Nanobody substitutions against bacterial cold shock protein 1

Target, cold shock protein 1: MPNGIVLWFNTEKGYGFIKAKDGSEIFVRENAITSAGLRTLNEGQKVIFDIEMDKDPRGPSASNVVVQ

Starting binder, a 126-residue nanobody (VHH): EVQLVESGGGVVQPGGSLRLSCAASGFTFSSHAMYWYRQAAGIERELIASISPGGIARYVDSVKGRFTISRDNSENTMYLQMNSLRAEDTGLYYCARDILTSPDNAPPSGGPDYYWGQGTLVTVSS

Computed backbone of the complex, before any changes:
Amino acid sequence: MPNGIVLWFNTEKGYGFIKAKDGSEIFVRENAITSAGLRTLNEGQKVIFDIEMDKDPRGPSASNVVVQ
Amino acid sequence: EVQLVESGGGVVQPGGSLRLSCAASGFTFSSHAMYWYRQAAGIERELIASISPGGIARYVDSVKGRFTISRDNSENTMYLQMNSLRAEDTGLYYCARDILTSPDNAPPSGGPDYYWGQGTLVTVSS
């Protein structure tokens, strides 16, 4: 499973980016967060997630994001 | 100034092969994920492949097993080897570089954006 660290997340806009361990910056929307009770992410959080190539027209995106 | 220049497009018969190149300048190539998109007439651009700074390649299902993305950091060039080409692969092929950073305290309008090349045309026809 891909893992990474949250670069930033804007709670009001509902999106942010994760720095994956392979160096990629991966777009994440709030609806991709599956950790129970969470609707947002914070800079520096360690996460695991899937990378979807065709779920968002703006490019690769994270799904099934779980805060560790 | 970031510049991306695609080349290698052309006319090819179904089942044929082409190798596209994306020459990059104006930035530290090895530090950025790179992408190939394509656009058929009347359709929005679609992502087809990505390659991480560390060399991890990813593909959409429609091209898996037929296309190979690669990069040569010493030449500041990304490639797309396209094999077993089909009529539905016809389109304008763009390389793209990610735009890093939209800080939390001043986010721009939503979502990622990219620097784009001008495109190279691939036509697959009998």

The site lay across the target's strands and adjoining loops. The strands presented aromatic residues (Trp8, Tyr15, Phe17, Phe27) and polar ones such as Ser24 and Glu25, while the loops contributed Lys13, Asp22, Met53 and the stretch from Pro57 to Pro60. In the starting complex, the binder's CDR2 rested on target Asp22, Gly23, Ile51 and Met53, its CDR1 and framework met target Pro60, and its CDR3 covered target Phe17, Glu25, Phe27 and Arg58.

Numbering is sequential along each chain and follows no antibody scheme, and both chains had an Arg58. The structures and binding effects described here, however plausible, were computed rather than measured. Each design was made from, and compared with, the best one so far, called the incumbent.

Design 1. The variant carrying glycine 111 to glutamate and tyrosine 114 to valine, both in CDR3, was seemingly a weaker binder when modelled with the target. Binder Tyr114 had lain against target Arg58 and hydrogen-bonded to its backbone, while Gly111 had only grazed target Tyr15, Phe27 and Arg58. The variant could not be placed reliably, so its contacts offered no explanation. The starting design remained the incumbent.

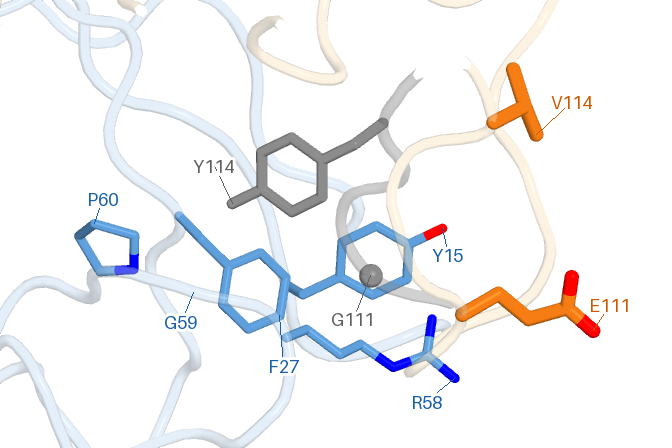
Glycine 111 to glutamate and tyrosine 114 to valine are laid onto the earlier pose, with old side chains in gray, new ones in orange, and target residues including Tyr15, Phe27 and Arg58 in blue. Here and below, any dashes link polar atoms that lie close in one sampled model; the description keeps to bonds found in a majority of the models.

Design 2. Alanine 33 to aspartate in CDR1 and proline 108 to aspartate in CDR3 left the nanobody a stronger predicted binder. Where the alanine had scarcely reached target Ser24, Asp33 hydrogen-bonded to it and to the backbone of target Glu25. Binder Asp108 formed a salt bridge with target Lys13, whereas the proline had made no lasting contact. Either new polar pairing could have supplied the gain, and both substitutions were carried forward.

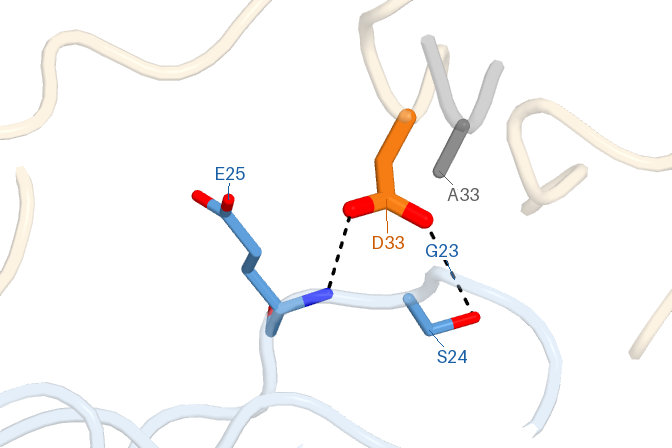
Alanine 33 to aspartate is shown beside target Gly23, Ser24 and Glu25.

Design 3. The form with aspartate 108 to glycine and tyrosine 114 to alanine was predicted to grip the target far less tightly. These CDR3 substitutions removed the carboxylate that paired with target Lys13 and the ring that covered target Arg58. No dependable pose emerged, and the two effects could not be separated.

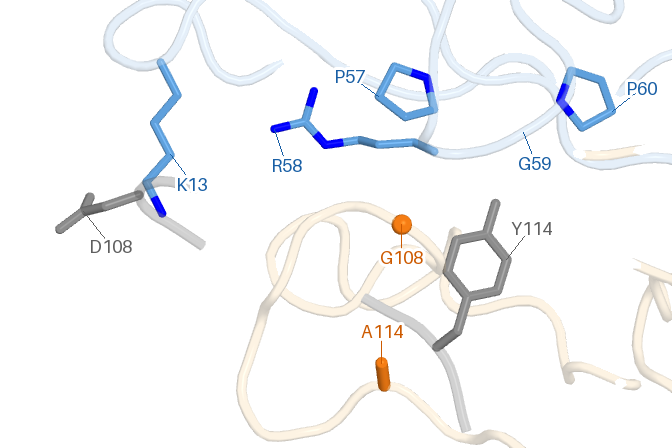
Aspartate 108 to glycine and tyrosine 114 to alanine are shown with target Lys13 and Pro57 to Pro60.

Design 4. Predicted binding after arginine 58 to serine in CDR2 and glycine 111 to alanine in CDR3 was worse than the incumbent's. The binder's Arg58 had formed a salt bridge with target Asp22, hydrogen-bonded to Ser24 and lain along Ile51 and Met53. Serine kept only the Met53 contact, and binder Ala111 hardly met the target. Losing the long, charged side chain was a plausible cost, although other CDR2 residues gained hydrogen bonds to target Asp22.

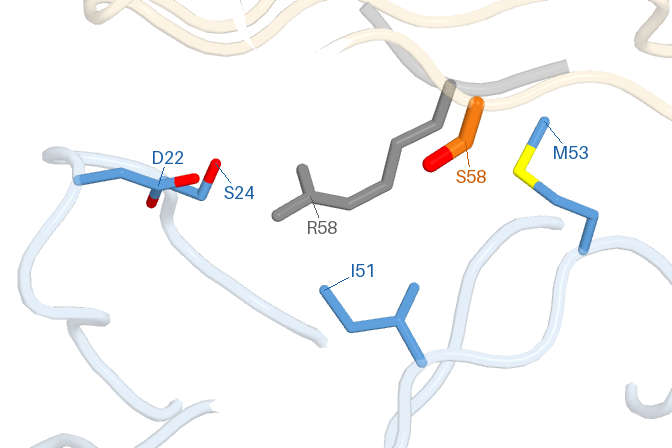
Binder arginine 58 to serine is shown with target Asp22, Ser24, Ile51 and Met53.

Design 5. With tyrosine 35 to phenylalanine in CDR1 and proline 112 to glutamate in CDR3, computed binding fell steeply. Binder Phe35 rested on target Pro60 as the tyrosine had. Binder Pro112 had sat against target Phe17, Phe27 and Arg58, but glutamate found no stable partner, suggesting that a carboxylate suited this largely aromatic patch poorly.

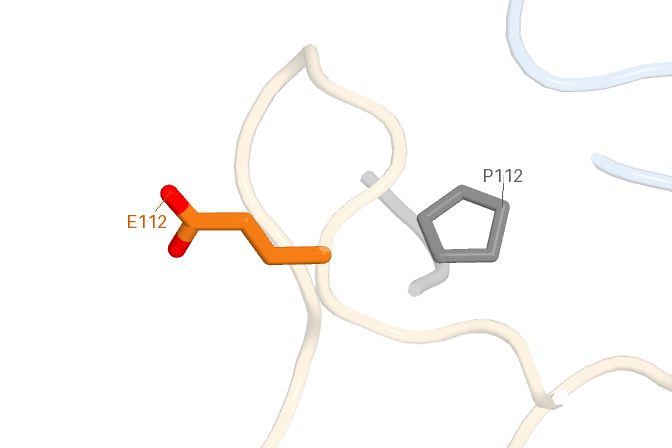
Proline 112 to glutamate is shown with the old binder laid onto the new pose and no target residue near enough to draw.

Design 6. The aspartate 98 to tyrosine variant, modelled in complex with the target, was seemingly a stronger binder. This CDR3 aspartate had sat close to the like charge of target Glu25, whereas tyrosine packed against target Phe17. Binder Asp113 also gained a salt bridge with target Arg58. Relief of repulsion and added aromatic packing probably both helped, and this design became the incumbent.

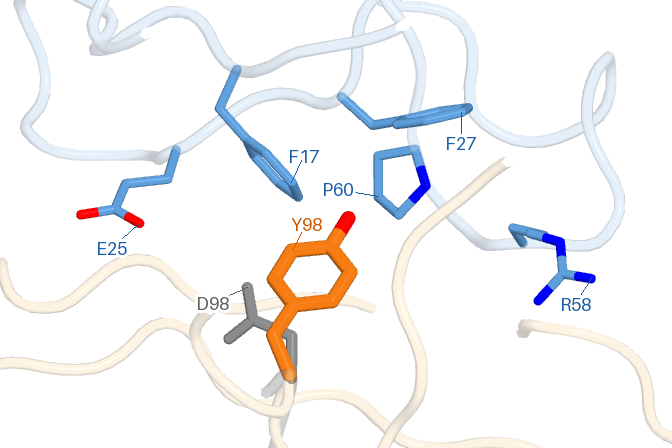
Aspartate 98 to tyrosine is shown among target Phe17, Glu25, Phe27, Arg58 and Pro60.

Design 7. Arginine 58 to tyrosine in CDR2 and serine 102 to asparagine in CDR3 left the nanobody a weaker predicted binder. Tyrosine preserved the packing against target Ile51 and Met53 but lacked the polar links to Asp22 and Ser24. Binder residue 102 stayed at the fringe of target Trp8. As in design 4, the result suggested that packing alone could not replace the arginine.

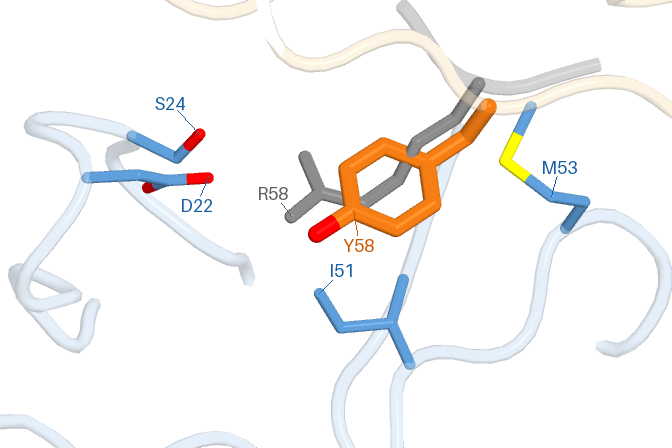
Binder arginine 58 to tyrosine is shown with target Asp22, Ser24, Ile51 and Met53.

Design 8. The form with serine 109 to aspartate and tyrosine 114 to phenylalanine, both in CDR3, was predicted to grip the target more tightly. Binder Asp109 turned a side-chain hydrogen bond with target Arg58 into a salt bridge. Phe114 still lay against that arginine but gave up the hydrogen bond to its backbone. Elsewhere, binder framework Tyr37 gained hydrogen bonds to the backbone of target Pro57 and Gly59, while binder Asp33 lost its bond to target Ser24 and came near the like charge of Glu25. Neither substitution could be credited alone, and both passed into the new incumbent.

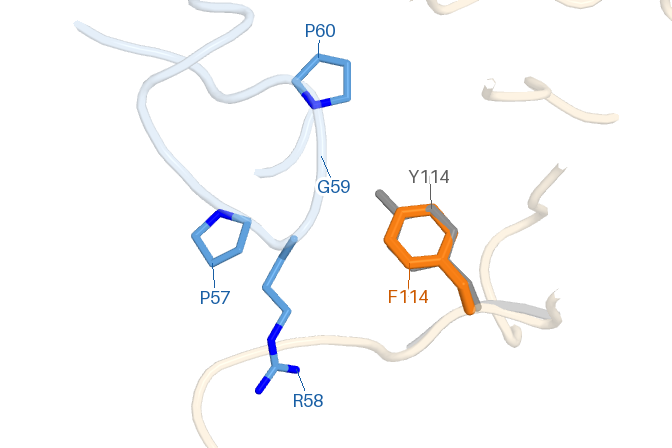
Tyrosine 114 to phenylalanine is shown beside target Pro57, Arg58, Gly59 and Pro60.

Design 9. Computed binding after aspartate 109 to tryptophan and proline 112 to aspartate was far worse than the incumbent's. The tryptophan spread over target Phe27, Arg29, Asp56 and Arg58, but the salt bridge was gone. Binder Asp112 made no consistent contact where proline had covered target Tyr15, Phe17 and Phe27, and neighbouring CDR3 backbone hydrogen bonds disappeared. An acid again seemed a poor match for the aromatic patch.

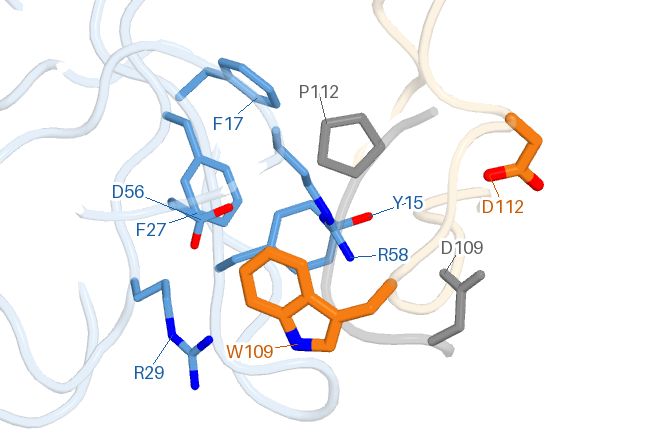
Aspartate 109 to tryptophan and proline 112 to aspartate are shown with target Tyr15, Phe17, Phe27, Arg29, Asp56 and Arg58.

Design 10. With aspartate 33 to serine and tyrosine 98 to asparagine in place, predicted binding fell sharply. In CDR1, serine only skimmed target Gly23 to Glu25, without the aspartate's hydrogen bond to the backbone there. In CDR3, asparagine hydrogen-bonded to target Glu25 but abandoned the tyrosine's contacts with Phe17 and Arg58. The smaller side chains apparently left both parts of the site less well filled.

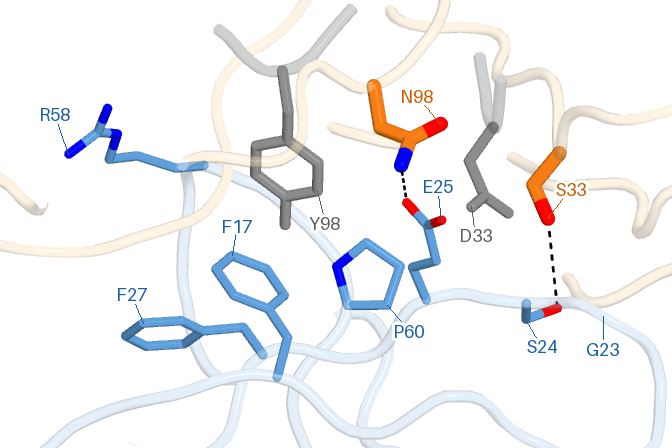
Aspartate 33 to serine and tyrosine 98 to asparagine are shown with target residues including Phe17, Ser24, Glu25 and Arg58.

Design 11. The serine 102 to threonine variant, modelled with the target, was seemingly no different as a binder. Either side chain at this CDR3 position merely brushed target Trp8, so the added methyl group presumably had little to act on. The incumbent kept its serine.

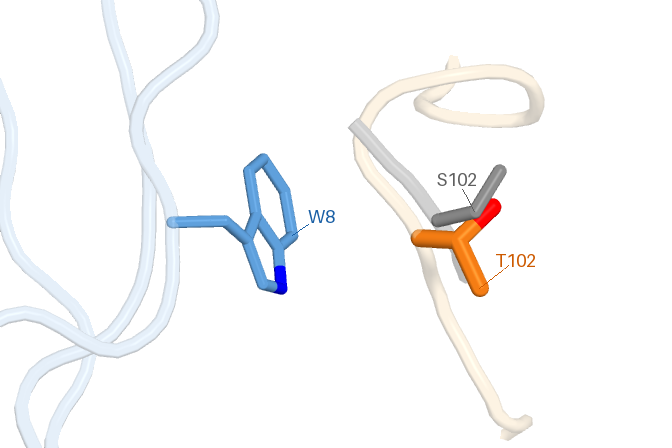
Serine 102 to threonine is shown beside target Trp8.

Design 12. Tyrosine 98 to phenylalanine and threonine 101 to valine, both in CDR3, left the nanobody a much weaker predicted binder. Binder Phe98 still met target Phe17 but lost both the packing against target Arg58 and the hydrogen bond to its backbone. Binder Tyr37 also let go of that loop. Val101 stayed against target Trp8 and added a backbone hydrogen bond to it, making the missing tyrosine hydroxyl the likelier cause, though it was not isolated.

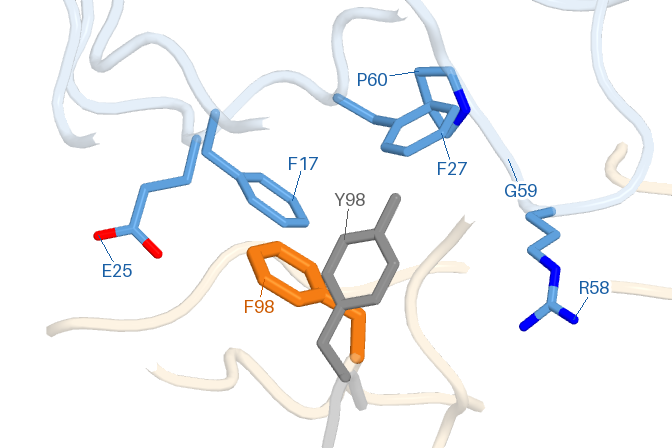
Tyrosine 98 to phenylalanine is shown with target residues including Phe17, Phe27 and Arg58.

Design 13. The form with glycine 110 to glutamate and glycine 111 to serine was predicted to grip the target far less tightly. These CDR3 glycines had made backbone hydrogen bonds to target Arg29 and Arg58, respectively. Side-chain contacts replaced them: Glu110 met target Tyr15 and formed a salt bridge with Arg29, and Ser111 leaned on target Arg58. Binder Tyr98 lost its bond to the target backbone. The added side chains may have disturbed the loop's close fit.

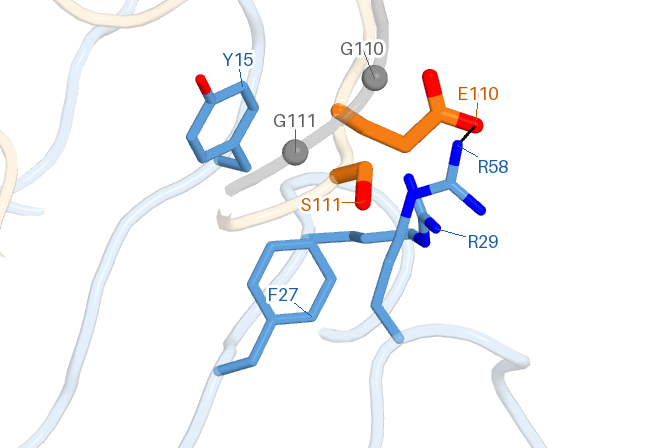
Glycine 110 to glutamate and glycine 111 to serine are shown with target Tyr15, Phe27, Arg29 and Arg58.

Design 14. Predicted binding after aspartate 113 to glutamate in CDR3 was on par with the incumbent's. The longer acid lost the salt bridge with target Arg58 and made only glancing contact, which suggested that this bridge contributed little. The substitution was not carried forward.

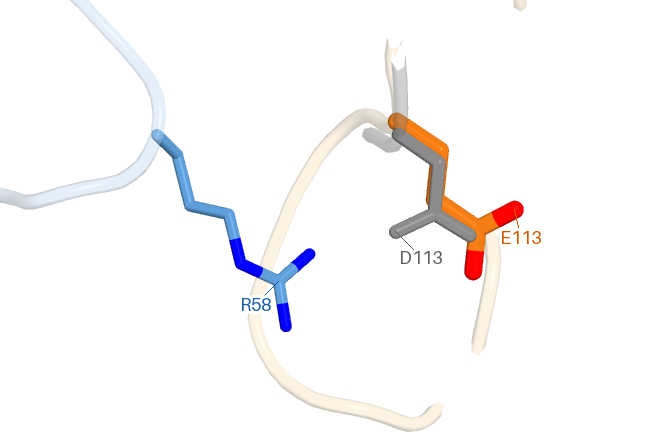
Aspartate 113 to glutamate is shown beside target Arg58.

Design 15. With serine 52 to aspartate in CDR2 and aspartate 108 to lysine in CDR3, computed binding fell by a wide margin. Binder Ser52 had rested on target Ser24, whereas aspartate brought a negative charge close to target Asp22. Binder Lys108 lost the salt bridge with target Lys13 and scarcely reached it. Both substitutions matched the charge of a nearby target residue, and either mismatch could have been costly.

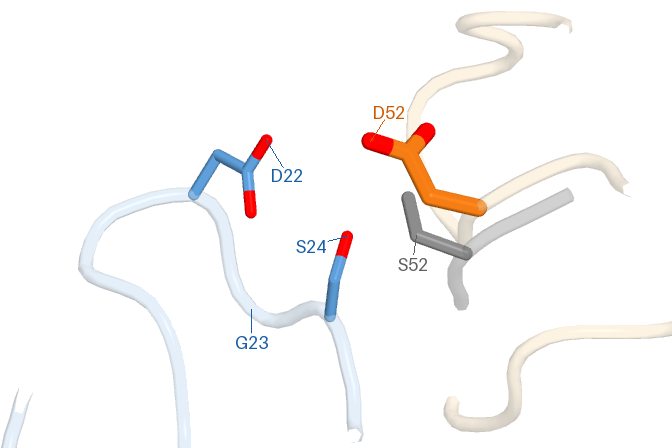
Serine 52 to aspartate is shown with target Asp22, Gly23 and Ser24.

Design 16. The variant carrying tyrosine 98 to arginine and aspartate 108 to proline was seemingly a weaker binder in the modelled complex. Binder Arg98 reproduced the contact with target Phe17 and the hydrogen bond to the backbone of target Arg58, though not the packing against that residue. The salt bridges from binder positions 108 and 113 were lost. Keeping the hydrogen bond may explain why the decline was milder than in designs 10 and 12, but the accompanying substitutions differed.

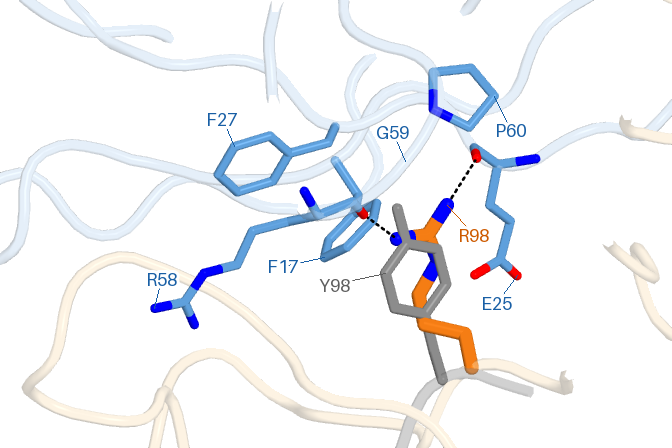
Tyrosine 98 to arginine is shown with target residues including Phe17, Glu25 and Arg58.

Design 17. Glycine 110 to arginine in CDR3 left the nanobody about as good a predicted binder as the incumbent. The backbone hydrogen bond to target Arg29 survived, but the new charge lay near target Arg58, and binder Asp108 and Asp109 lost their salt bridges. The contacts did not explain why this cost so little. Glycine was retained.

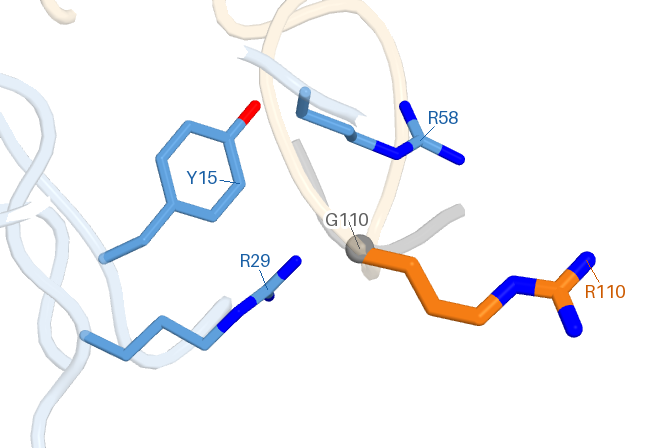
Glycine 110 to arginine is shown with target Tyr15, Arg29 and Arg58.

Design 18. The aspartate 33 to serine form was predicted to grip the target less tightly. This CDR1 serine hydrogen-bonded to target Glu25 and removed a like-charge pairing, but lost the aspartate's packing against Ser24 and its bond to the Glu25 backbone. Binder Ser52 also came away from target Ser24. The aspartate's fit apparently outweighed its repulsion, and the larger drop in design 10 implied a further cost from asparagine at binder position 98.

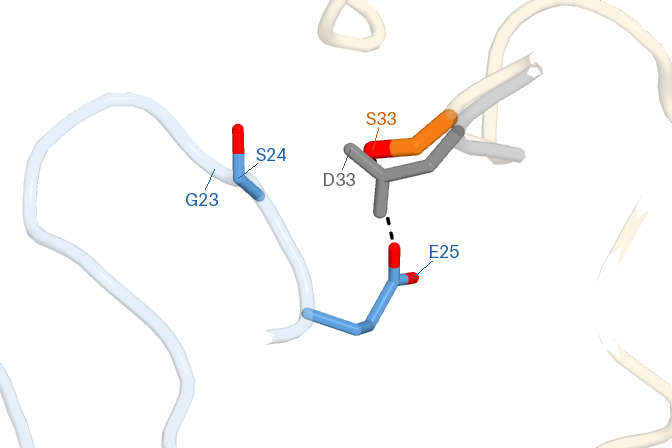
Aspartate 33 to serine is shown beside target Gly23, Ser24 and Glu25.

Design 8 was the best overall and was predicted to bind far better than the start, with a confidently modelled interface. It carried alanine 33 to aspartate, aspartate 98 to tyrosine, proline 108 to aspartate, serine 109 to aspartate and tyrosine 114 to phenylalanine.

Final sequence: EVQLVESGGGVVQPGGSLRLSCAASGFTFSSHDMYWYRQAAGIERELIASISPGGIARYVDSVKGRFTISRDNSENTMYLQMNSLRAEDTGLYYCARYILTSPDNAPDDGGPDFYWGQGTLVTVSS

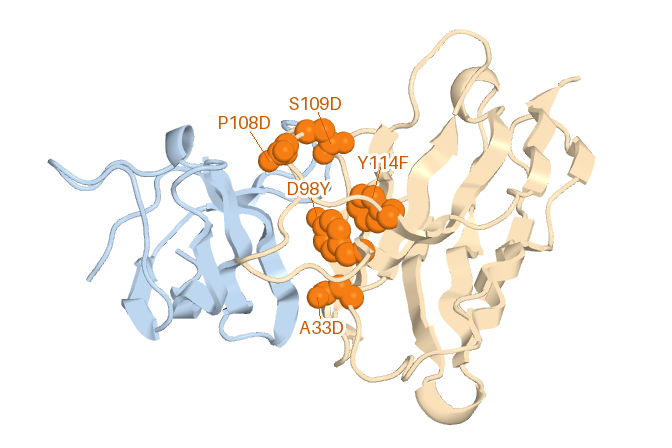
The whole final complex is shown with the target in pale blue, the binder in pale orange and the side chains that differ from the start as orange spheres.

Against this target, the predictions favored a CDR3 that covered the aromatic patch and surrounded target Arg58. The clearest evidence was for tyrosine at binder position 98, with a ring for target Phe17 and a hydroxyl for the Arg58 backbone. Paired substitutions also pointed to proline at binder position 112, glycine at 111 and an aromatic ring at 114. Aspartates at 108 and 109 complemented target Lys13 and Arg58, although their salt bridges did not appear indispensable.

On the other side of the site, the predictions favored aspartate at binder position 33, against target Ser24 and the Glu25 backbone, and arginine at binder position 58, spanning target Asp22 and the hydrophobic Ile51 and Met53. Binder positions 102 and 113 tolerated conservative changes, and 110 tolerated arginine. The predictions disfavored designs with acids at binder positions 52, 98 or 112, small side chains at 114, or any of the replacements tried for Gly111, though most of these were tested alongside a second substitution.